Target, a PIN domain nuclease from an Acidobacteriota bacterium: MTIVLLDTHIVLWWFQGAGKLSAKAKRLLRDSDVTVLVSAVSAWEIAIKYKAGKLDASSGLISRFQSSLEEEHFVELPITVAHAIRAGLLEGSHKDPFDRMLIAQARVESVPVVSTDPCFDAFKVTRIW

Starting minibinder: QDEETRRRNRALLARILPRLGPRFEAAELAAEAAGDEGLTEEEKELRRIRRERYRRLLRQVNQ

Co-folded model of the target and the binder:
């Protein structure tokens, strides 16, 4: 059984049909033997981008976010105290706080992240792209 | 995957799946009720993938 955690951009690209997913990422998300985790932090980041006018509102993603996860059977990953403390203690304070939470969750739960961002490599998180 | 990874993954899912199971089931029932009329071949394939994923996750909750 394979479990992966999605970077926020991967969540957006999957649901909005932008076609930016690598062949490998597409295969993983279409593989029924893969369990796909979506962090609560990605919901927060998406909501912030939507409120700021930085997200394509025509997709309807924000209003249907939870039902879209349920339809895909993507598993919501809540933020725990352990995740929050690990994220707060990560070195390299210049990193995006949303990325820091995803890094922390991936390390605490020992799961790889699907992402184009090499920052995960720097924090010794297995990255799939 | 080694046995420790499998055990850790099962423990993670046991922690979070029970609250999600009824919602996943409701989504599958809604998809079944809507049927395949008007769906492209790509959309039909995605529905098959979702159904298989649901069945796999359900087996893990029940173990």
């Amino acid at each position: 059984m394979t479990i992966v955690l999605l970077d926020t951009h991967i969540v957006l690209w999957w649901f909005q049909g932008a076609g930016k997913l690598s062949a490998k990422a597409k295969r993983l998300l279409r593989d029924s033997d893969v369990t796909v985790l979506v962090s609560a932090v990605s919901a927060w980041e998406i909501a912030i981008k939507y409120k700021a006018g930085k997200l394509d509102a025509s997709s309807g993603l924000i209003s249907r976010f939870q039902s879209s996860l349920e339809e895909e059977h993507f598993v919501e990953l809540p933020i725990t105290v352990a995740h929050a403390i690990r994220a707060g203690l990560l070195e390299g304070s210049h990193k995006d706080p949303f990325d820091r939470m995803l890094i922390a969750q991936a390390r605490v739960e020992s799961v790889p992240v699907v992402s184009t961002d090499p920052c995960f490599d720097a924090f010794k998180v297995t990255r799939i792209w | 995957q080694d046995e420790e990874t499998r055990r850790r993954n099962r423990a993670l899912l046991a922690r979070i799946l029970p609250r999600l199971g009824p919602r996943f089931e409701a989504a599958e029932l809604a998809a079944e009720a809507a049927g395949d009329e008007g769906l492209t071949e790509e959309e039909k394939e995605l529905r098959r993938i979702r159904r298989e994923r649901y069945r796999r996750l359900l087996r893990q909750v029940n173990q």

Nothing was measured at the bench; every structure and outcome here is a computed prediction.

## Mutant 1: E42Y, R53S

This variant's affinity was estimated to be far lower than that of the baseline, the starting design. Both changes fell in binder helix 3. E42 had formed a salt bridge with target R30, and R53 had hydrogen-bonded to the target backbone at L29, D31, V34 and E72. The mutant could not be placed reliably on the target. Serine is too short to replace arginine's reach, a plausible cause, although the salt bridge was removed too.

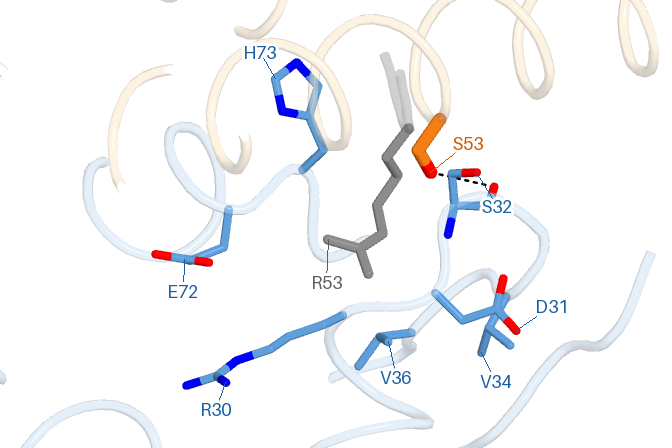
R53S near target R30, D31, S32, V34, E72 and H73, with the old side chain in gray, the new one in orange and target residues in blue. These views use one predicted model apiece and draw its polar contacts as dashes; only those that persist from model to model count as bonds in the text.

## Mutant 2: Q1D, N9G, R53L

The predicted binding call was a large loss, again with no dependable structure for the complex. The binder's N-terminal Q1 had hydrogen-bonded to the backbone of target M1, and N9 in helix 1 had rested against target I3. Glycine removed that side chain, while leucine at 53 could donate none of arginine's side-chain hydrogen bonds. Suspicion fell on position 53, though it was not isolated.

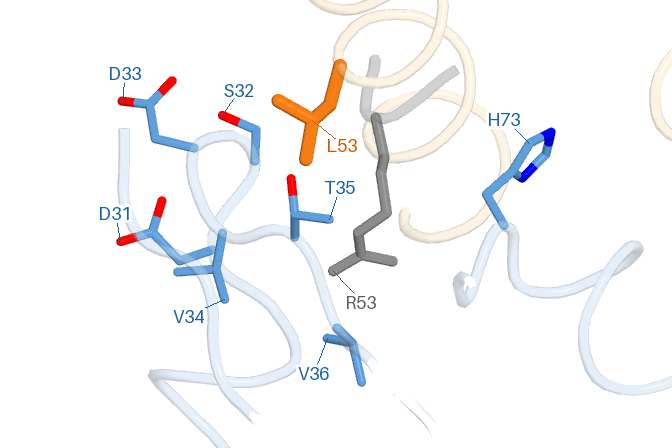
R53L beside target D31 through V36 and H73.

## Mutant 3: L13F, A27G, R50L

On a quick pass, these changes were predicted to hurt binding badly. Binder L13 had touched target M1 and I3, A27 in helix 2 had sat against target E70 and E71, and R50 in helix 3 had paired with target E72. No trustworthy binding arrangement emerged. The lost charge pair, a helix loosened by glycine, or the added bulk at 13 could each have contributed.

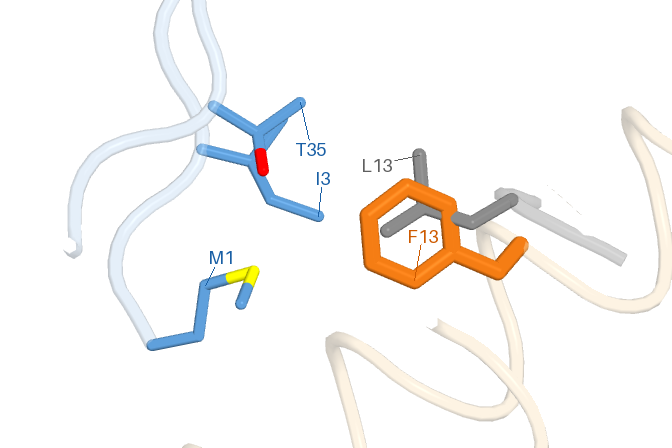
L13F with target M1, I3 and T35.

## Mutant 4: L17Q, L57Y

Estimated affinity fell far below the baseline's. In binder helix 1, glutamine at 17 still met target V75, as leucine had. In helix 3, L57 had only grazed target T35, H73 and V75, and tyrosine found no consistent partner. Binder F24 also lost touch with V75. A polar amide and a bulky ring may have disturbed the nonpolar packing around this valine.

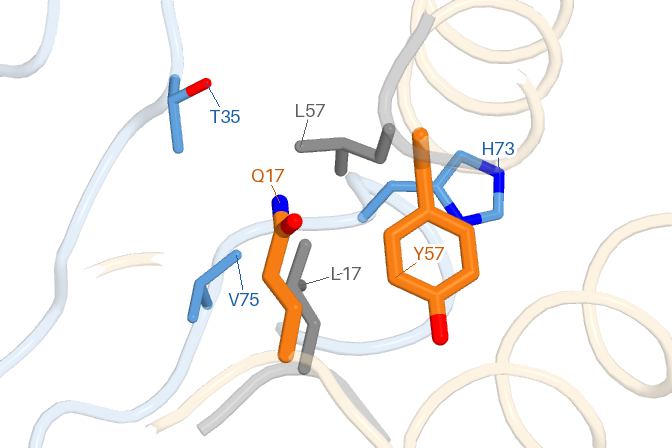
L17Q and L57Y around target T35, H73 and V75.

## Mutant 5: F24Q, E42D

The computed call was a loss of binding. Binder F24, in helix 2, had spanned target E70, H73 and V75; glutamine reached only E70 and H73. Nearby, binder L20 came off V75 and A27 came off E70. The shorter acid at 42 preserved the salt bridge with target R30, so poorer seating of helix 2 seemed the likelier explanation.

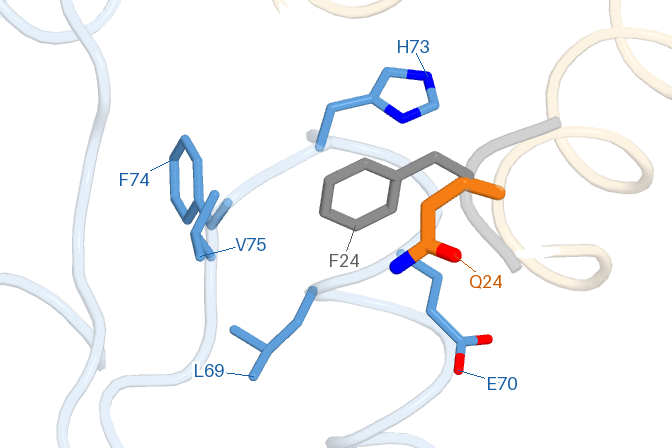
F24Q against target L69, E70, H73, F74 and V75.

## Mutant 6: E28I, E52M

A first look at the prediction suggested much weaker binding. Binder E28, in helix 2, had hydrogen-bonded to target H73. Isoleucine could not, and made no lasting contact. Methionine at 52 lay against target S32, as glutamate had. Binder L12 picked up target I3, but F24 lost E70 and V75, and A27 lost E70. The hydrogen bond may have been holding helix 2 in place.

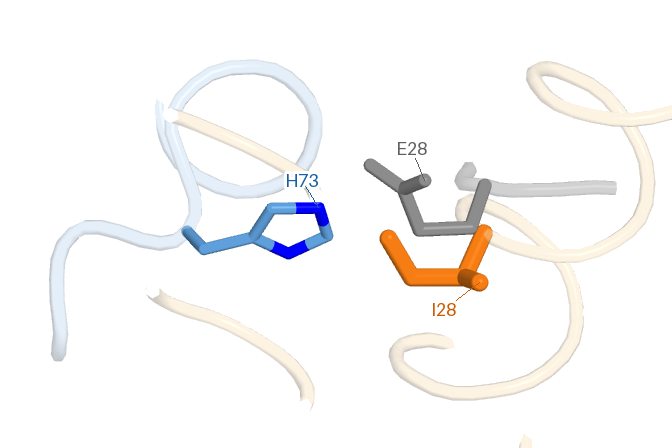
E28I next to target H73.

## Mutant 7: I16P, E45A, Q60I

This variant was estimated to bind far more weakly than the baseline. Binder I16 had covered target V75 and P78, whereas proline kept only V75. In helix 3, position 45 still just brushed target R30, and position 60 still met target M1. Surrounding contacts shifted: binder L17 left V75, L13 moved onto it, and R19 paired with target E76. Proline lacks the backbone NH that a helix needs and probably distorted helix 1.

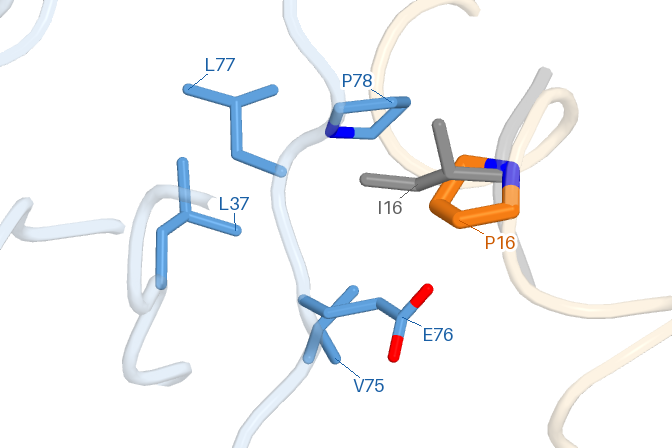
I16P with target L37 and V75 through P78.

## Mutant 8: Q1M, F24H, L57I

The predicted call was essentially no change in binding. Methionine at binder position 1 exchanged a hydrogen bond to target M1 for contact with target T2. Histidine at 24 stayed against target E70 and H73 and added a hydrogen bond to H73, but both it and binder L20 lost V75. Isoleucine at 57 settled against H73. Gains and losses may have cancelled, and the baseline was kept.

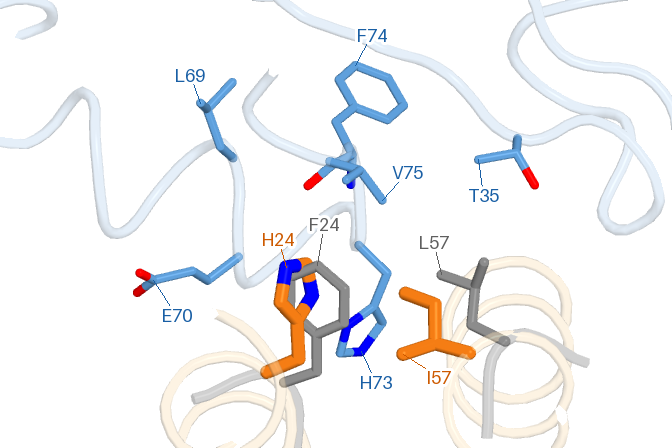
F24H and L57I among target T35, L69, E70, H73, F74 and V75.

## Mutant 9: L57I, Q60M

At a glance, this pair was predicted to hurt binding. Both changes lay near the end of binder helix 3. Isoleucine at 57 skimmed target T35, H73 and V75 much as leucine had, along with M1. Methionine at 60 kept glutamine's contact with target M1. The contacts did not explain the decline.

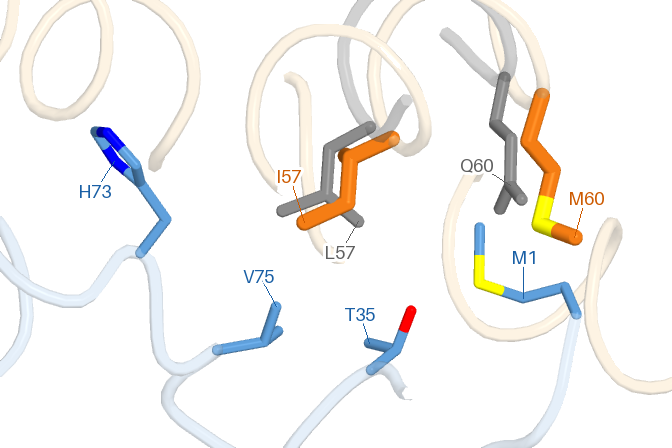
L57I and Q60M near target M1, T35, H73 and V75.

## Mutant 10: F24Y, R50P, R56G

Affinity was estimated to be far below the baseline's, and the complex could not be modelled with confidence. Binder R50 and R56 had formed salt bridges with target E72 and D33, respectively. Their replacements removed both charges and put two poor helix formers into helix 3. That seemed more disruptive than adding a hydroxyl to the ring at 24, beside target H73, but the effects could not be separated.

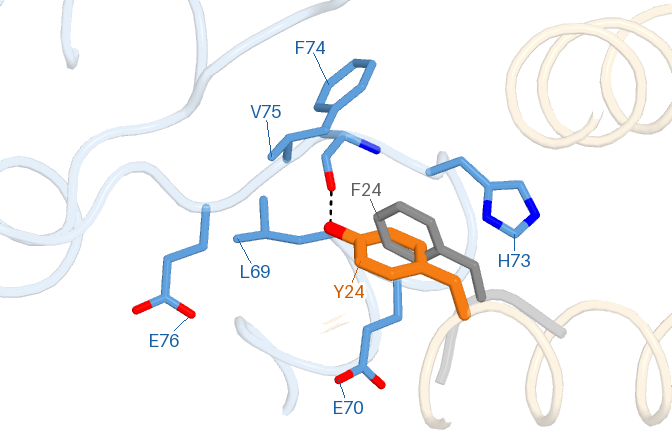
F24Y with target L69, E70 and H73 through E76.

## Mutant 11: I16T, L46F

The modelled call was a binding loss. Threonine at binder position 16 held target V75 but, like proline earlier, lost P78. In helix 3, phenylalanine at 46 retained leucine's contact with target W14 and added R30, while binder L12 gained target I3. These additions did not compensate, suggesting that the V75–P78 patch preferred isoleucine's larger nonpolar surface.

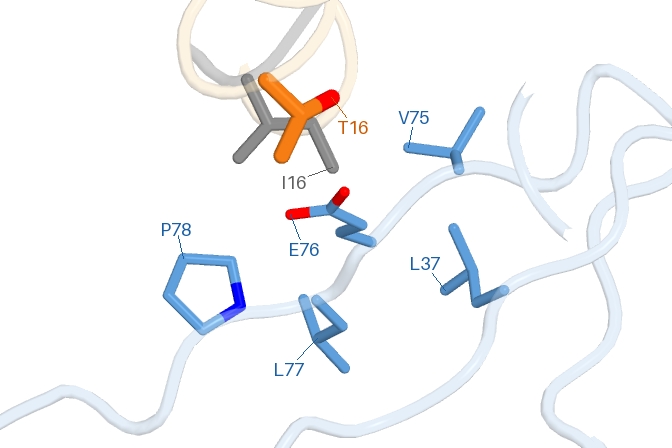
I16T beside target L37 and V75 through P78.

## Mutant 12: L17S, F24L, R56Y

A quick reading of the prediction pointed to severely weakened binding. Serine at binder position 17 no longer reached target V75, and leucine at 24 kept H73 while losing E70 and V75. Tyrosine at 56 lay against target M1 and D33 without arginine's salt bridge. Binder L13 slid from target I3 to V75. Shrinking two side chains over V75 may have unsettled helices 1 and 2.

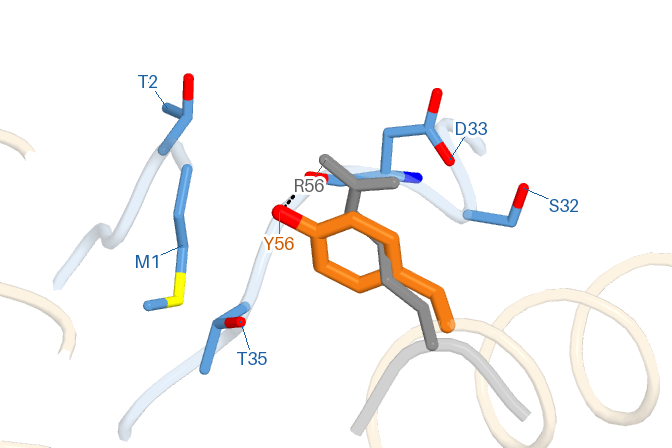
R56Y with target M1, T2, S32, D33 and T35.

## Mutant 13: R56N, Q60F

This variant's affinity was estimated to be higher than the baseline's. In binder helix 3, asparagine at 56 replaced the salt bridge to target D33 with hydrogen bonds to D33 and the backbone of S32. Phenylalanine at 60 took over glutamine's contact with target M1. Elsewhere, binder L20 gained target E76, while L13 lost M1 and L17 lost V75.

A short amide may suit this polar target loop, and a ring may cover methionine well, but neither change was tested alone. Both were carried forward as the new baseline.

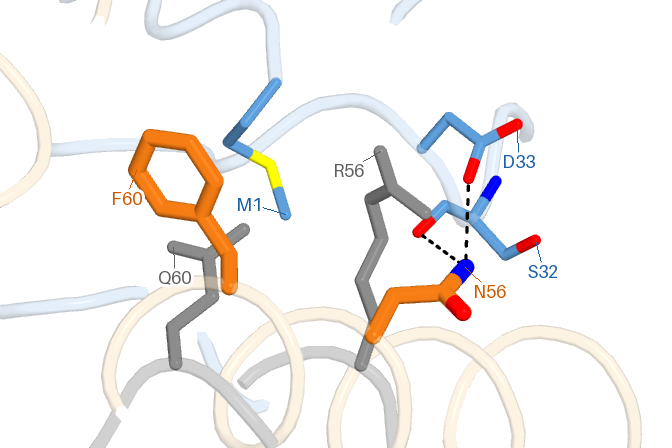
R56N and Q60F against target M1, S32 and D33.

## Mutant 14: N9Y, L46M

The computed call was little or no change in binding. Tyrosine at binder position 9 stayed on target I3 but gave up the hydrogen bond that asparagine made to the backbone of target M1. Neighboring binder R8 gained one to the backbone of target S110. Methionine at 46 kept target W14 and added R30. The exchange looked roughly even, and neither change was kept.

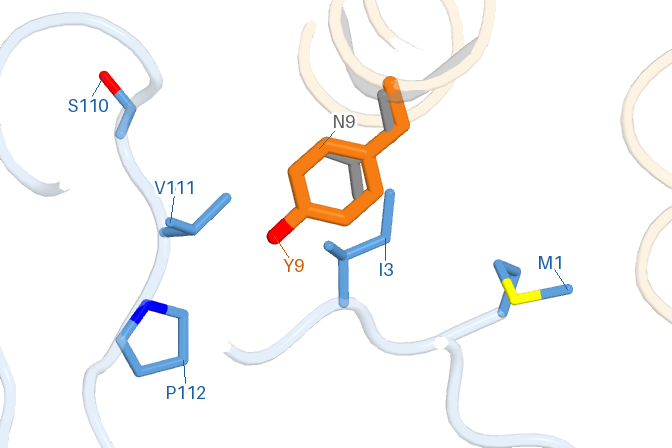
N9Y among target M1, I3, S110, V111 and P112.

## Mutant 15: R23K, R53T

On first inspection, these changes were predicted to weaken binding. Lysine at 23, in binder helix 2, still touched target E70 but lost the salt bridge. Threonine at 53 kept contact with target S32 and none of the backbone hydrogen bonds. Both losses suggested a need for arginine's long reach and broad hydrogen-bonding head, although their shares were unknown.

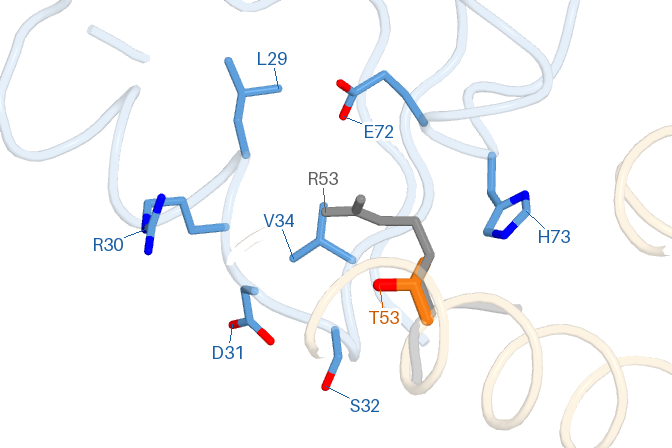
R53T with target L29 through S32, V34, E72 and H73.

## Mutant 16: L13F, L20A, A27I

Estimated affinity was far lower than the baseline's. Phenylalanine at binder position 13 met target I3 and T35, as leucine now did. In helix 2, alanine at 20 lost target E76 and hardly reached V75, while isoleucine at 27 kept E70 and traded E71 for H73. Binder L17 regained V75, but N9 lost its hydrogen bond to target M1 and L46 left W14. Less bulk at 20 and more at 13 and 27 may have tilted the binder.

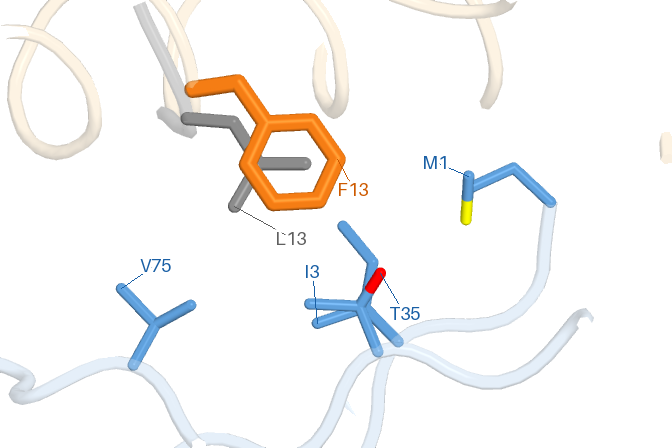
L13F near target M1, I3, T35 and V75.

## Mutant 17: N9Y, L20Q, F24H

The predicted binding call was a gain. Glutamine at binder position 20 preserved leucine's contacts with target V75 and E76 and added a hydrogen bond to the E76 backbone. Histidine at 24 gave up V75 but hydrogen-bonded to target H73 and the backbone of F74. Tyrosine at 9 behaved as before, keeping target I3 while binder R8 bonded to S110. Binder L17 returned to V75, though A27 lost target E71.

N9Y and F24H had each appeared in a neutral mutant, which hinted at L20Q or the combination without proving either. The polar pair at 20 and 24 plausibly satisfied exposed backbone groups along the target strand. All three changes entered the baseline.

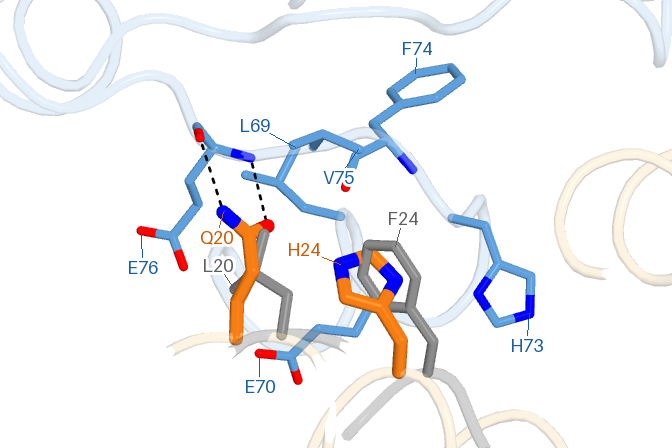
F24H and L20Q along target L69, E70 and H73 through E76.

## Mutant 18: L13K, Y54S

A quick pass over the prediction indicated heavy damage to binding, with no credible placement of the binder. Its L13 had rested on target I3, and Y54 in helix 3 on target H73. Lysine brought a charge to a nonpolar contact and serine removed an aromatic ring; either could have been responsible.

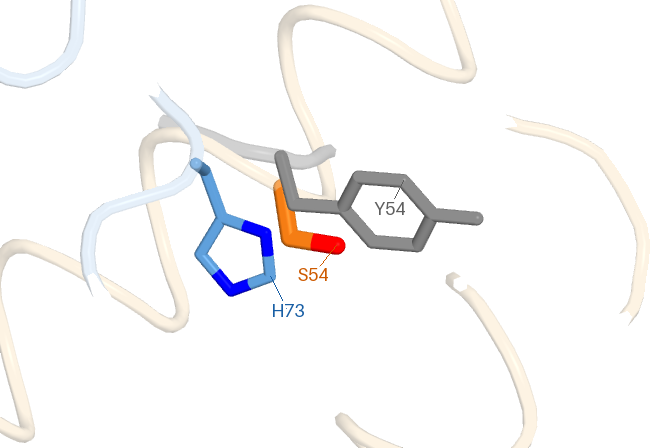
Y54S beside target H73.

## What the target favored

The best design was mutant 17, carrying N9Y, L20Q, F24H, R56N and Q60F, and it was predicted to bind better than the start.

Final sequence: QDEETRRRYRALLARILPRQGPRHEAAELAAEAAGDEGLTEEEKELRRIRRERYRNLLRFVNQ

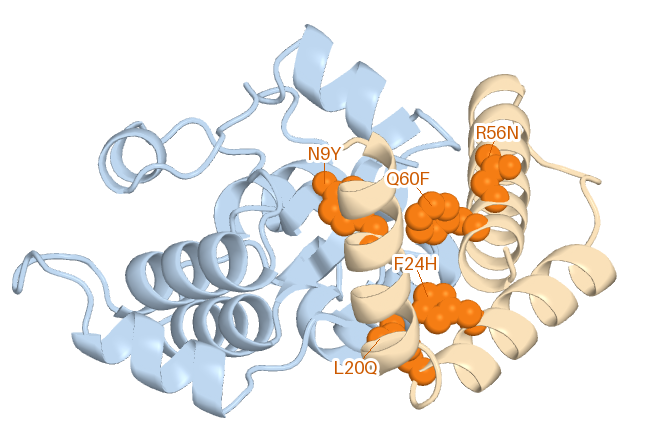
The final complex, with the target in pale blue, the binder in pale orange and side chains that differ from the start as orange spheres.

Every mutant combined changes, so preferences at single positions remained inferences. In binder helix 1, the predictions favored nonpolar side chains: L13 on target I3, and I16 and L17 around target V75, with I16 extending to P78. In helix 2, they favored hydrogen bonding and charge pairing, with Q20 and H24 addressing the target backbone at E76 and F74, H24 and E28 bonding to target H73, and R23 pairing with target E70.

In helix 3, the predictions favored keeping R53 against the target backbone at L29, D31, V34 and E72, since every mutant that replaced it fared worse. They also supported R50 opposite target E72, an acid at 42 opposite R30, and Y54 against H73. The amide of N56 at target S32 and D33 was favored together with the ring of F60 on target M1.

The predictions argued against proline or glycine within the helices, small or polar replacements at 16 and 17, a charge at 13, alanine at 20, and removing the hydrogen-bonding side chains at 28 and 53.